A Two-Helix Minibinder for a DUF820-Containing Protein

The target is a protein containing DUF820, from Candidatus Moduliflexus flocculans; the sequence shown may be one domain of it.

Target sequence: MSPSKLHSYLQSALDAVFRQFPQFSVFANLTITIADADYIPDVCVYPKFAINFFEPDEIRMTELPQMVVEIVSPTQTIQEVLDKFPIYFQAGIQSCWLVVPQTKTVSVYIAPTQAQVVSMTGEVVDPVLNIRVPLDQIFA

Starting binder sequence: GLSGGERDEKAKKELQEAYDFNVTILGILKQMYGAVLDNLKASSDKAERADYREQLAYVQEQIEVVKAKIEEIKAQ

Modelled complex:
């Protein structure tokens, strides 16, 4: 389904936030493949690499991101979104952010059963990416 | 078949992992509920308080979804 106004706003904000870090390559709505299934995380963050416009385009990435962001849409439950995280971790993705527009919160998972922080105010801290992001840059 | 011992142990491990994962989700949602409740307690603005109450209702609904999932796992 098409993203809601808030989902779309937050995806744009998060893309901008991650692009401020020169050590990352950031993708919106990239299709990644895990065990023959396709996933489209809202944001994918990779260690920086050069984009080569002279090579064939990739419609599905088999190289997986270091980190993904999932933003809960009005048509989803939090549980439905989080059900993807064990799959991401088992495949080697190292951190996952849950963004909940309804509560203006971000939660950082660094393992399937290990959540580090639920940020209501202040800063979101990701120890895998070694970054911190003020919450008001996301929910401005 | 009688190689079912290995399948039984794998299925048990997968159920335990699903249970542990949903308990973690429940814990995160309860923390989220507590944080929103603290915001409500600190607010004196009528519109803000109404918004925080809606947020609490939303988080409670999400908690019930996860509780139902946990019960579903326990029934297996």
């Amino acid at each position: 389904m098409s993203p809601s106004k808030l989902h779309s706003y937050l995806q744009s904000a998060l893309d901008a936030v991650f692009r401020q870090f020169p050590q990352f390559s950031v993708f919106a709505n990239l299709t990644i493949t895990i065990a023959d299934a396709d996933y489209i995380p809202d944001v994918c963050v990779y260690p920086k690499f050069a984009i080569n416009f002279f090579e064939p385009d990739e419609i599905r990435m088999t190289e997986l991101p270091q980190m993904v962001v999932e933003i809960v849409s009005p048509t989803q439950t939090i549980q439905e979104v989080l059900d993807k995280f064990p799959i991401y971790f088992q495949a080697g993705i190292q951190s996952c952010w849950l963004v909940v527009p309804q509560t203006k919160t971000v939660s950082v998972y660094i393992a399937p059963t290990q959540a580090q922080v639920v940020s209501m105010t202040g800063e979101v801290v990701d120890p895998v990416l070694n970054i911190r992001v003020p919450l008001d840059q996301i929910f401005a | 078949g009688l190689s079912g011992g290995e399948r039984d142990e794998k299925a048990k491990k997968e159920l335990q992992e699903a249970y542990d994962f949903n308990v973690t989700i429940l814990g995160i949602l309860k923390q989220m509920y507590g944080a929103v409740l603290d915001n409500l307690k600190a607010s004196s603005d009528k519109a803000e308080r109404a918004d925080y109450r809606e947020q609490l209702a939303y988080v409670q609904e999400q908690i019930e979804v996860v509780k139902a999932k946990i019960e579903e796992i326990k029934a297996q």

Every structure and every binding outcome below is computed rather than measured, and, however plausible, remains a prediction.

1. The first design makes D20E + F21W, neighboring substitutions in helix 1 of the binder. Its predicted binding is improved over the starting design, and it becomes the incumbent. F21 lies against L82 and P86 in a target helix and P112 in a target loop. W21 keeps all of these, adds the target's D83, and hydrogen-bonds to it. Next door, the binder's N22 gains a hydrogen bond to the target's Q79. Neither D20 nor E20 has a steady contact. Tryptophan is larger than phenylalanine and has a polar N–H, which may suit a patch where greasy residues sit beside an acid. Because the two substitutions arrive together, neither can be credited alone.

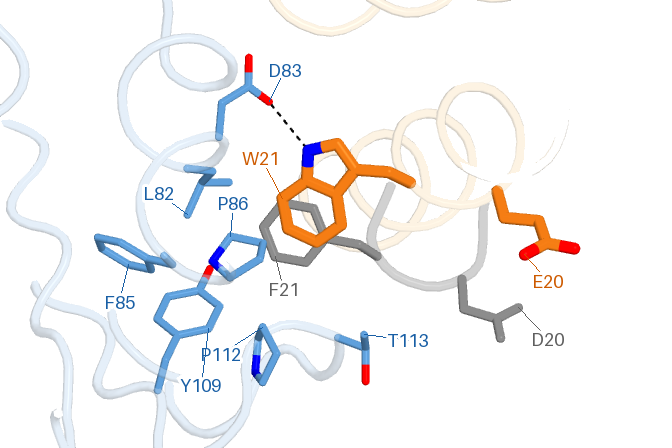
D20E + F21W beside target residues L82, D83, P86 and P112, with the old side chains gray, the new ones orange and the target's residues blue. The close-ups each come from a single predicted structure, whose polar contacts are dashed; the text follows the consensus of the predictions, so the two can differ.

2. The second design applies W21Y + Q62L + K69Y to the incumbent, the first in helix 1 and the others in helix 2. It ranks far worse, and the incumbent stays. The model does not settle on a placement for this binder, so no new contacts can be described. In the incumbent, W21 covers L82, D83, P86 and P112 of the target, while Q62 touches the target's T77 and I78 and its side chain hydrogen-bonds to the backbone of I78. K69 has only slight contact with the target's Q79. Leucine cannot make the hydrogen bond that Q62 makes, which may contribute, though the three substitutions are not separated.

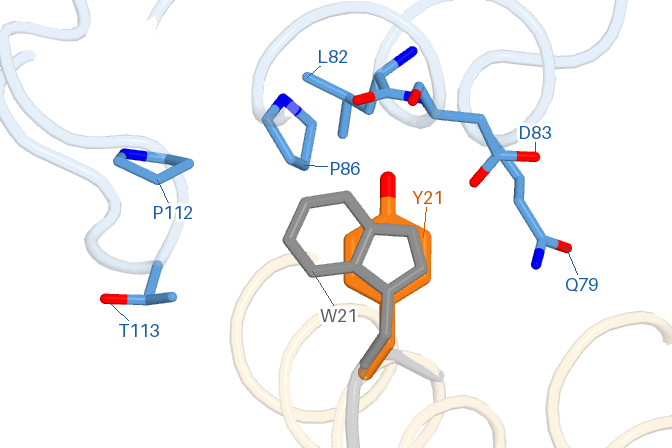
W21Y, laid onto the earlier design's pose, near target residues L82, D83, P86 and P112.

3. Next comes T24L + V36F + K69Y, with positions 24 and 36 in helix 1 and 69 in helix 2. The combination is predicted to be strongly deleterious, so the incumbent is kept. T24 rests against T113 in a target loop, V36 has no steady target contact, and K69 only grazes the target's Q79. Once again the binder has no dependable predicted placement. The known contacts are too modest to explain so large a drop, and nothing here says which substitution matters most.

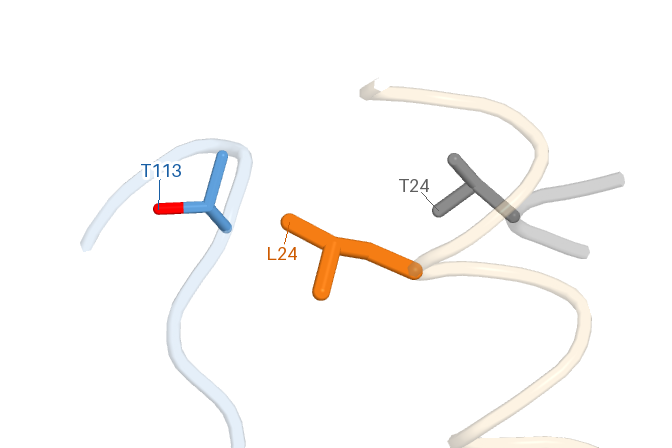
T24L near target residue T113.

4. This design carries Y58W + K69E, both in helix 2. It is computed to be unfavorable, by a plain rather than a large margin, and the incumbent remains. W58 still covers the surface that Y58 covers: the target's I78, V100, Q102 and T103. E69, like K69, has only slight contact with the target's Q79. The changes appear elsewhere. The binder's V36 gains contact with T103, but Q62 no longer rests on I78, and the salt bridge between the binder's D51 and the target's K104 disappears. Losing that pairing of opposite charges may explain part of the decline.

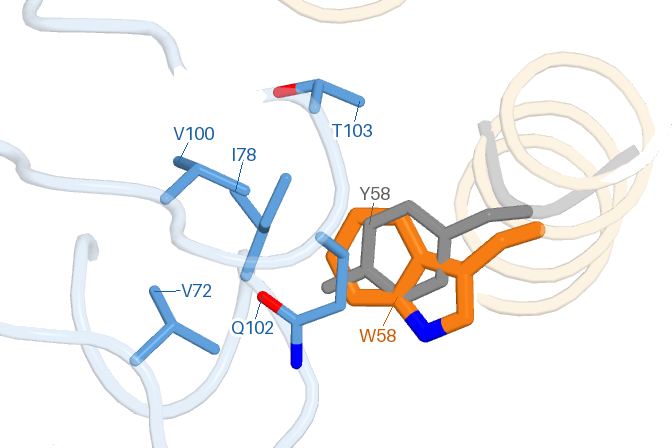
Y58W near target residues I78, V100, Q102 and T103.

5. Here Q62M + V66Y changes two positions in helix 2. Predicted binding is greatly reduced, and the incumbent stands. Q62 touches the target's T77 and I78, with its side chain hydrogen-bonded to the backbone of I78; V66 sits against the target's Q79. No trustworthy placement emerges for the new side chains. Methionine offers greasy bulk but cannot replace glutamine's hydrogen bond, a possible part of the cause. The effect of V66Y cannot be told apart from it.

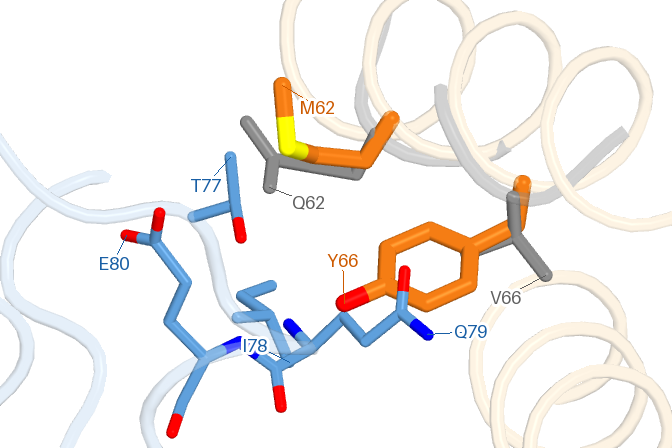
Q62M + V66Y, laid onto the earlier design's pose, near target residues T77, I78 and Q79.

6. N39H in helix 1 is joined by Y58R in helix 2. The pair ranks far worse than the incumbent, which is retained. Position 39 gains on paper: N39 touches only the target's M120, whereas H39 also meets K104, and its side chain hydrogen-bonds to the backbone of T103. The binder's Q31 and M32 pick up strand residues of the target as well. Against this, R58 keeps only a slight touch on Q102, Q55 leaves T103, Q62 leaves I78, and the D51 salt bridge to K104 is lost. A charged arginine is probably a poor replacement for an aromatic ring over the nonpolar I78 and V100.

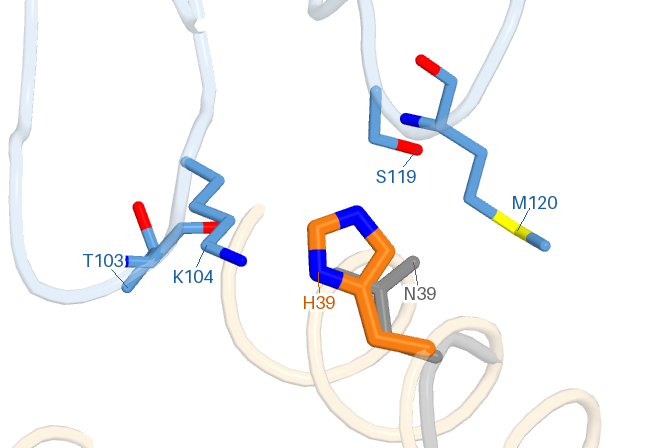
N39H, with the old binder laid onto the new pose, near target residues T103, K104 and M120.

7. V36Y + N39V alters two positions near the end of helix 1. Together they are predicted to be highly deleterious, and the incumbent is unchanged. V36 has no steady target contact, while Y36 reaches T103 and T105 on a target strand. N39 touches the target's M120, but V39 touches nothing steadily. One contact is thus gained as another goes, and this exchange does not account for the size of the drop.

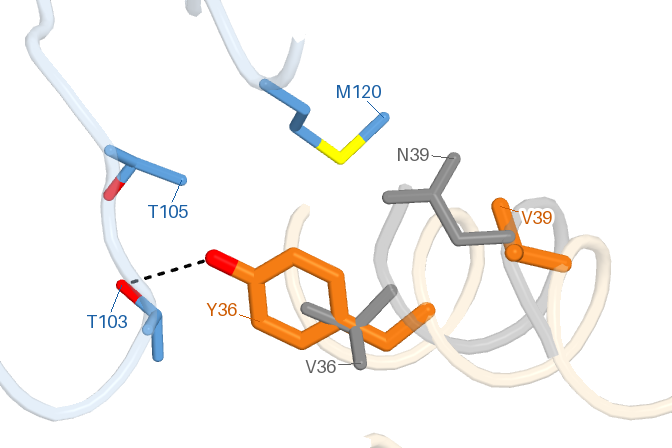
V36Y + N39V near target residues T103, T105 and M120.

8. The next design combines I25V in helix 1 with Y58H + V66T in helix 2. It is computed to be highly unfavorable, so the incumbent carries on. Two of the positions look sound: V25 keeps the contact I25 has with the target's Q79 and adds L82, and T66 stays against Q79 while gaining a hydrogen bond to it. Position 58 is different, since H58 has no steady contact where Y58 covered I78, V100, Q102 and T103. Histidine's smaller, more polar ring may be unable to cover this patch, although the design does not isolate that substitution.

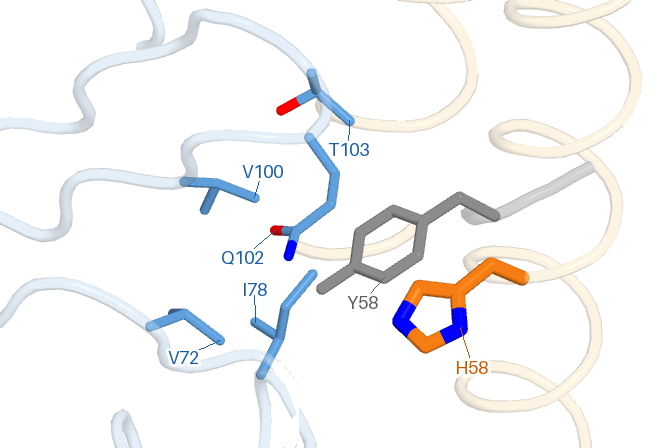
Y58H near target residues I78, V100, Q102 and T103.

9. W21F is made alone, in helix 1. The design ranks worse than the incumbent, which stays in place. F21 remains against the target's L82, D83 and P86, but contact with P112 and the hydrogen bond to D83 are both gone. The hydrogen bond from the binder's N22 to the target's Q79 goes too. With a single substitution the comparison is clean: in this binder, tryptophan is predicted to serve better than phenylalanine, plausibly because phenylalanine is smaller and its side chain cannot hydrogen-bond.

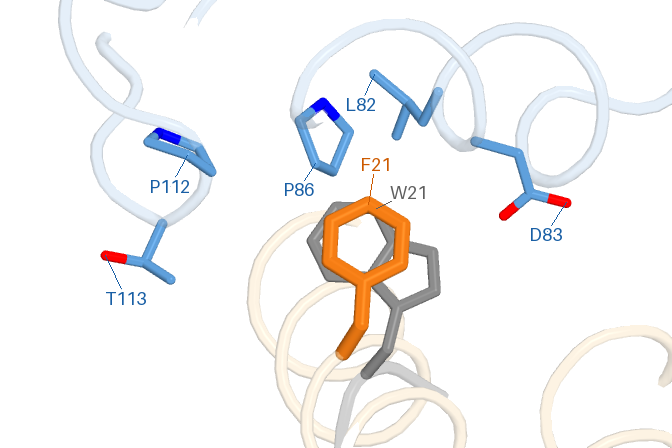
W21F near target residues L82, D83, P86 and P112.

10. W21F appears here with L29M, also in helix 1. Predicted binding is reduced, and the incumbent holds. F21 touches the target's L82, P86 and P112 but loses D83 and the hydrogen bond to it. M29 keeps the contact that L29 has with the target's I78. Farther away, the salt bridge between the binder's D51 and the target's K104 is missing. The loss of polar and charged pairings may outweigh the greasy contacts that survive, but the share due to L29M is unknown.

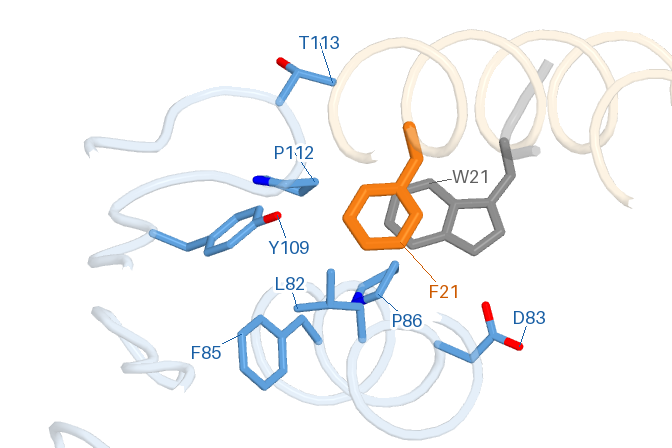
W21F near target residues L82, D83, P86 and P112.

11. I25A + V36I in helix 1 and K69Q in helix 2 make up this design. It ranks far worse, leaving the incumbent as it was. I25 sits against the target's Q79, V36 touches nothing steadily, and K69 makes only slight contact with Q79. The prediction gives no reliable placement to compare with these. Alanine removes most of isoleucine's nonpolar bulk, which may weaken the hold of helix 1, but the other two substitutions could also contribute.

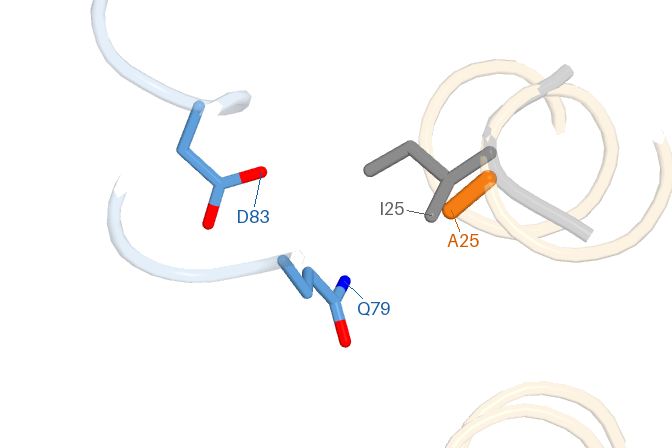
I25A, laid onto the earlier design's pose, near target residues Q79 and D83.

12. L29F in helix 1 is combined with V65A + K69S in helix 2. The set is predicted to be strongly deleterious, and the incumbent is kept. L29 rests on the target's I78, V65 on T77, and K69 has a slight contact with Q79. How the altered binder would sit is left unresolved. Cutting valine back to alanine removes nonpolar surface near T77, one possible contributor, but the design cannot rank the three substitutions.

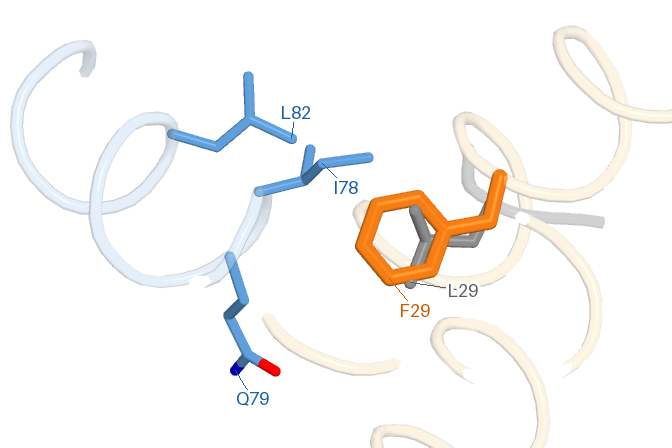
L29F near target residues I78, Q79 and L82.

13. V36A is a single substitution in helix 1. It is computed to be favorable, and the design becomes the new incumbent. Neither V36 nor A36 has a steady contact with the target, and the one recorded difference is a loss: the binder's N39 no longer rests on the target's M120. The contacts therefore do not explain the gain. Because the substitution stands alone, however, the predicted benefit belongs to it.

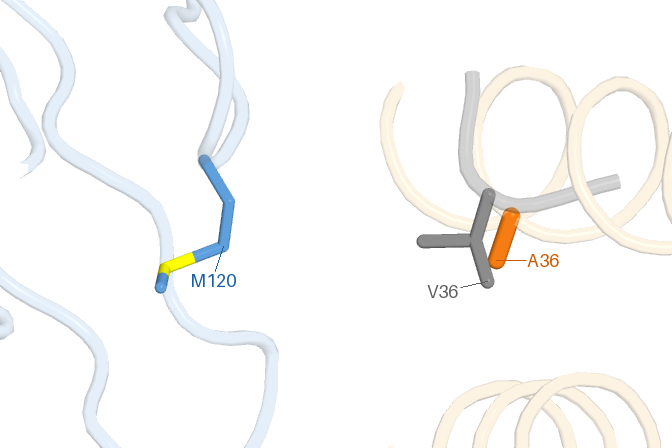
V36A, with target residue M120 shown.

14. W21F returns alone, now in the binder that carries A36. This time the design ranks far worse, and the incumbent remains. F21 keeps the target's L82 and P86 but loses P112, D83 and the hydrogen bond to D83. The whole binder also shifts: N22 gives up its hydrogen bond to Q79, I28 leaves L82, and M32 leaves I78. The smaller, nonpolar phenylalanine may not hold this binder in place by itself.

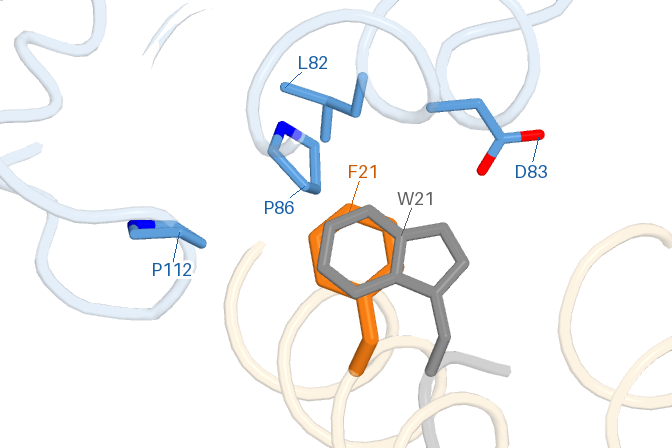
W21F near target residues L82, D83, P86 and P112.

15. Q62M + K69H changes two helix 2 positions. Predicted binding falls sharply, and the incumbent is retained. Q62 contacts the target's T77 and I78, and its side chain hydrogen-bonds to the backbone of I78; K69 touches Q79 only slightly. The model cannot place the altered binder with any assurance. As in the earlier design with Q62M, the missing hydrogen bond is a reasonable suspect, but here too a second substitution clouds the reading.

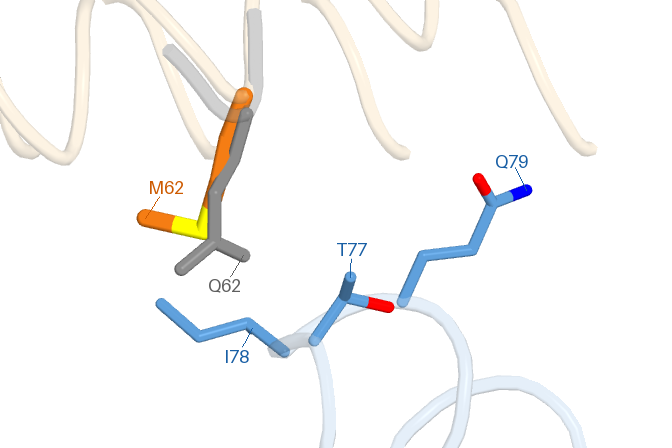
Q62M, laid onto the earlier design's pose, near target residues T77, I78 and Q79.

16. E17A + W21F in helix 1 are joined by V66N in helix 2. The design ranks better and becomes the incumbent. F21 gives up D83 but covers the target's L82, F85, P86 and P112. N66 forms a hydrogen bond to the target's Q79, where V66 had only a slight contact; position 17 touches nothing before or after. Around them, I28 moves from L82 to A115 and V117, and Q31 also reaches V117, while I25 loses Q79 and Q62 loses T77. Asparagine's polar side chain plausibly suits Q79 better than valine's. W21F alone was strongly unfavorable in this same binder, so the gain depends on its companions, though which one matters is not resolved.

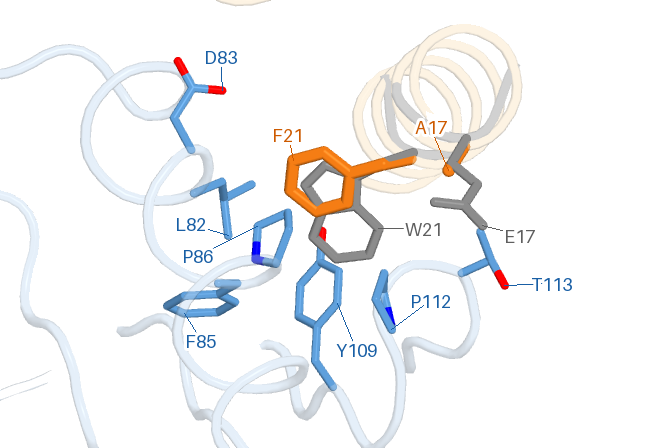
E17A + W21F, with the old binder laid onto the new pose, near target residues L82, F85, P86 and P112.

17. Y58E is made alone, in helix 2. It is predicted to be highly deleterious, and the incumbent stays. Y58 covers the target's I78, V100, Q102 and T103; E58 has only a slight contact with Q102. The binder's Q55 gains Q102, but K69 loses Q79. Here the large drop can be assigned to position 58 itself. A negatively charged side chain without a ring is likely a poor match for the nonpolar part of this patch.

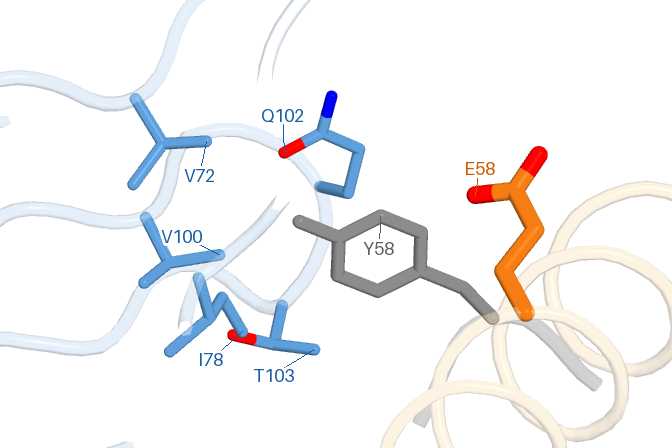
Y58E near target residues I78, V100, Q102 and T103.

18. N39Q in helix 1 is combined with Q55Y + N66L in helix 2. The design ranks far worse, and the incumbent is kept. N39 touches the target's M120, Q55 sits against T103, and N66 hydrogen-bonds to Q79. None of the replacements receives a dependable position in the model. Leucine cannot supply the hydrogen bond that N66 makes, which may be part of the reason, but the three effects remain entangled.

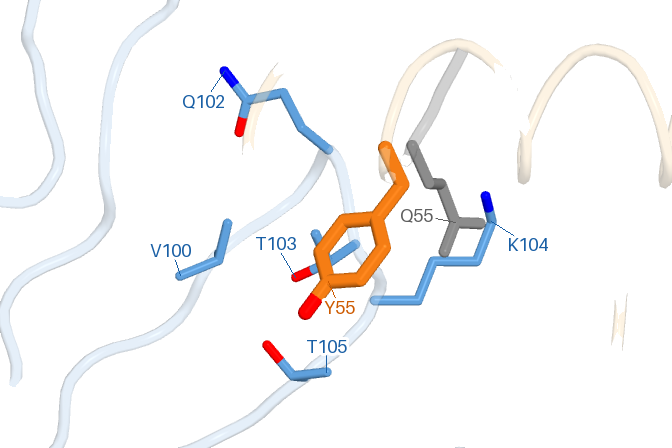
Q55Y, laid onto the earlier design's pose, near target residues Q102, T103 and K104.

The best design overall is the one carrying E17A + W21F + V66N. Relative to the starting design it has E17A + D20E + V36A + V66N, with phenylalanine again at position 21, and its predicted binding is far better.

Final binder sequence: GLSGGERDEKAKKELQAAYEFNVTILGILKQMYGAALDNLKASSDKAERADYREQLAYVQEQIEVNKAKIEEIKAQ

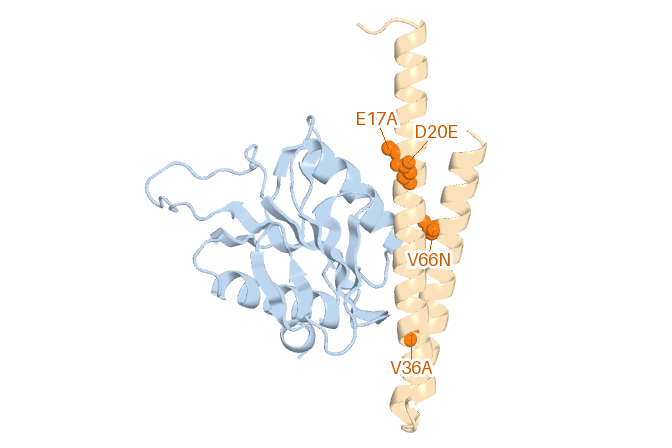
The whole final complex, with the target pale blue, the binder pale orange, and the side chains that differ from the start shown as orange spheres.

What this target wants from a binder, as far as the predictions favor anything, is a greasy helix 1 and a helix 2 that combines one aromatic residue with well-placed polar ones. At position 21 they favor a large aromatic side chain over the target's L82, P86 and P112. Tryptophan or phenylalanine can serve, depending on the rest of the binder, so this position should be judged in context. Along the same helix, nonpolar I25, I28 and L29 meet nonpolar target residues such as L82, A115, V117 and I78.

Position 58 gives the clearest lesson. Tyrosine covers I78, V100, Q102 and T103, and glutamate alone costs a great deal. Arginine and histidine also appear only in much poorer designs, and tryptophan in a moderately poorer one, though always with other substitutions. At position 62, glutamine's hydrogen bond to the backbone of I78 seems worth keeping, since leucine and methionine occur only in far worse designs, again never alone. Asparagine at 66 offers a hydrogen bond to Q79 and belongs to the best design, but its own share is unproven. An acid at 51 can pair with the target's K104.

At position 36, small alanine is favored over valine for reasons the contacts do not show, and bulkier residues there appear only in much poorer combinations. The main things to avoid are a charge at position 58, the loss of hydrogen bonding at 62, and the assumption that a substitution will behave the same way in every version of the binder.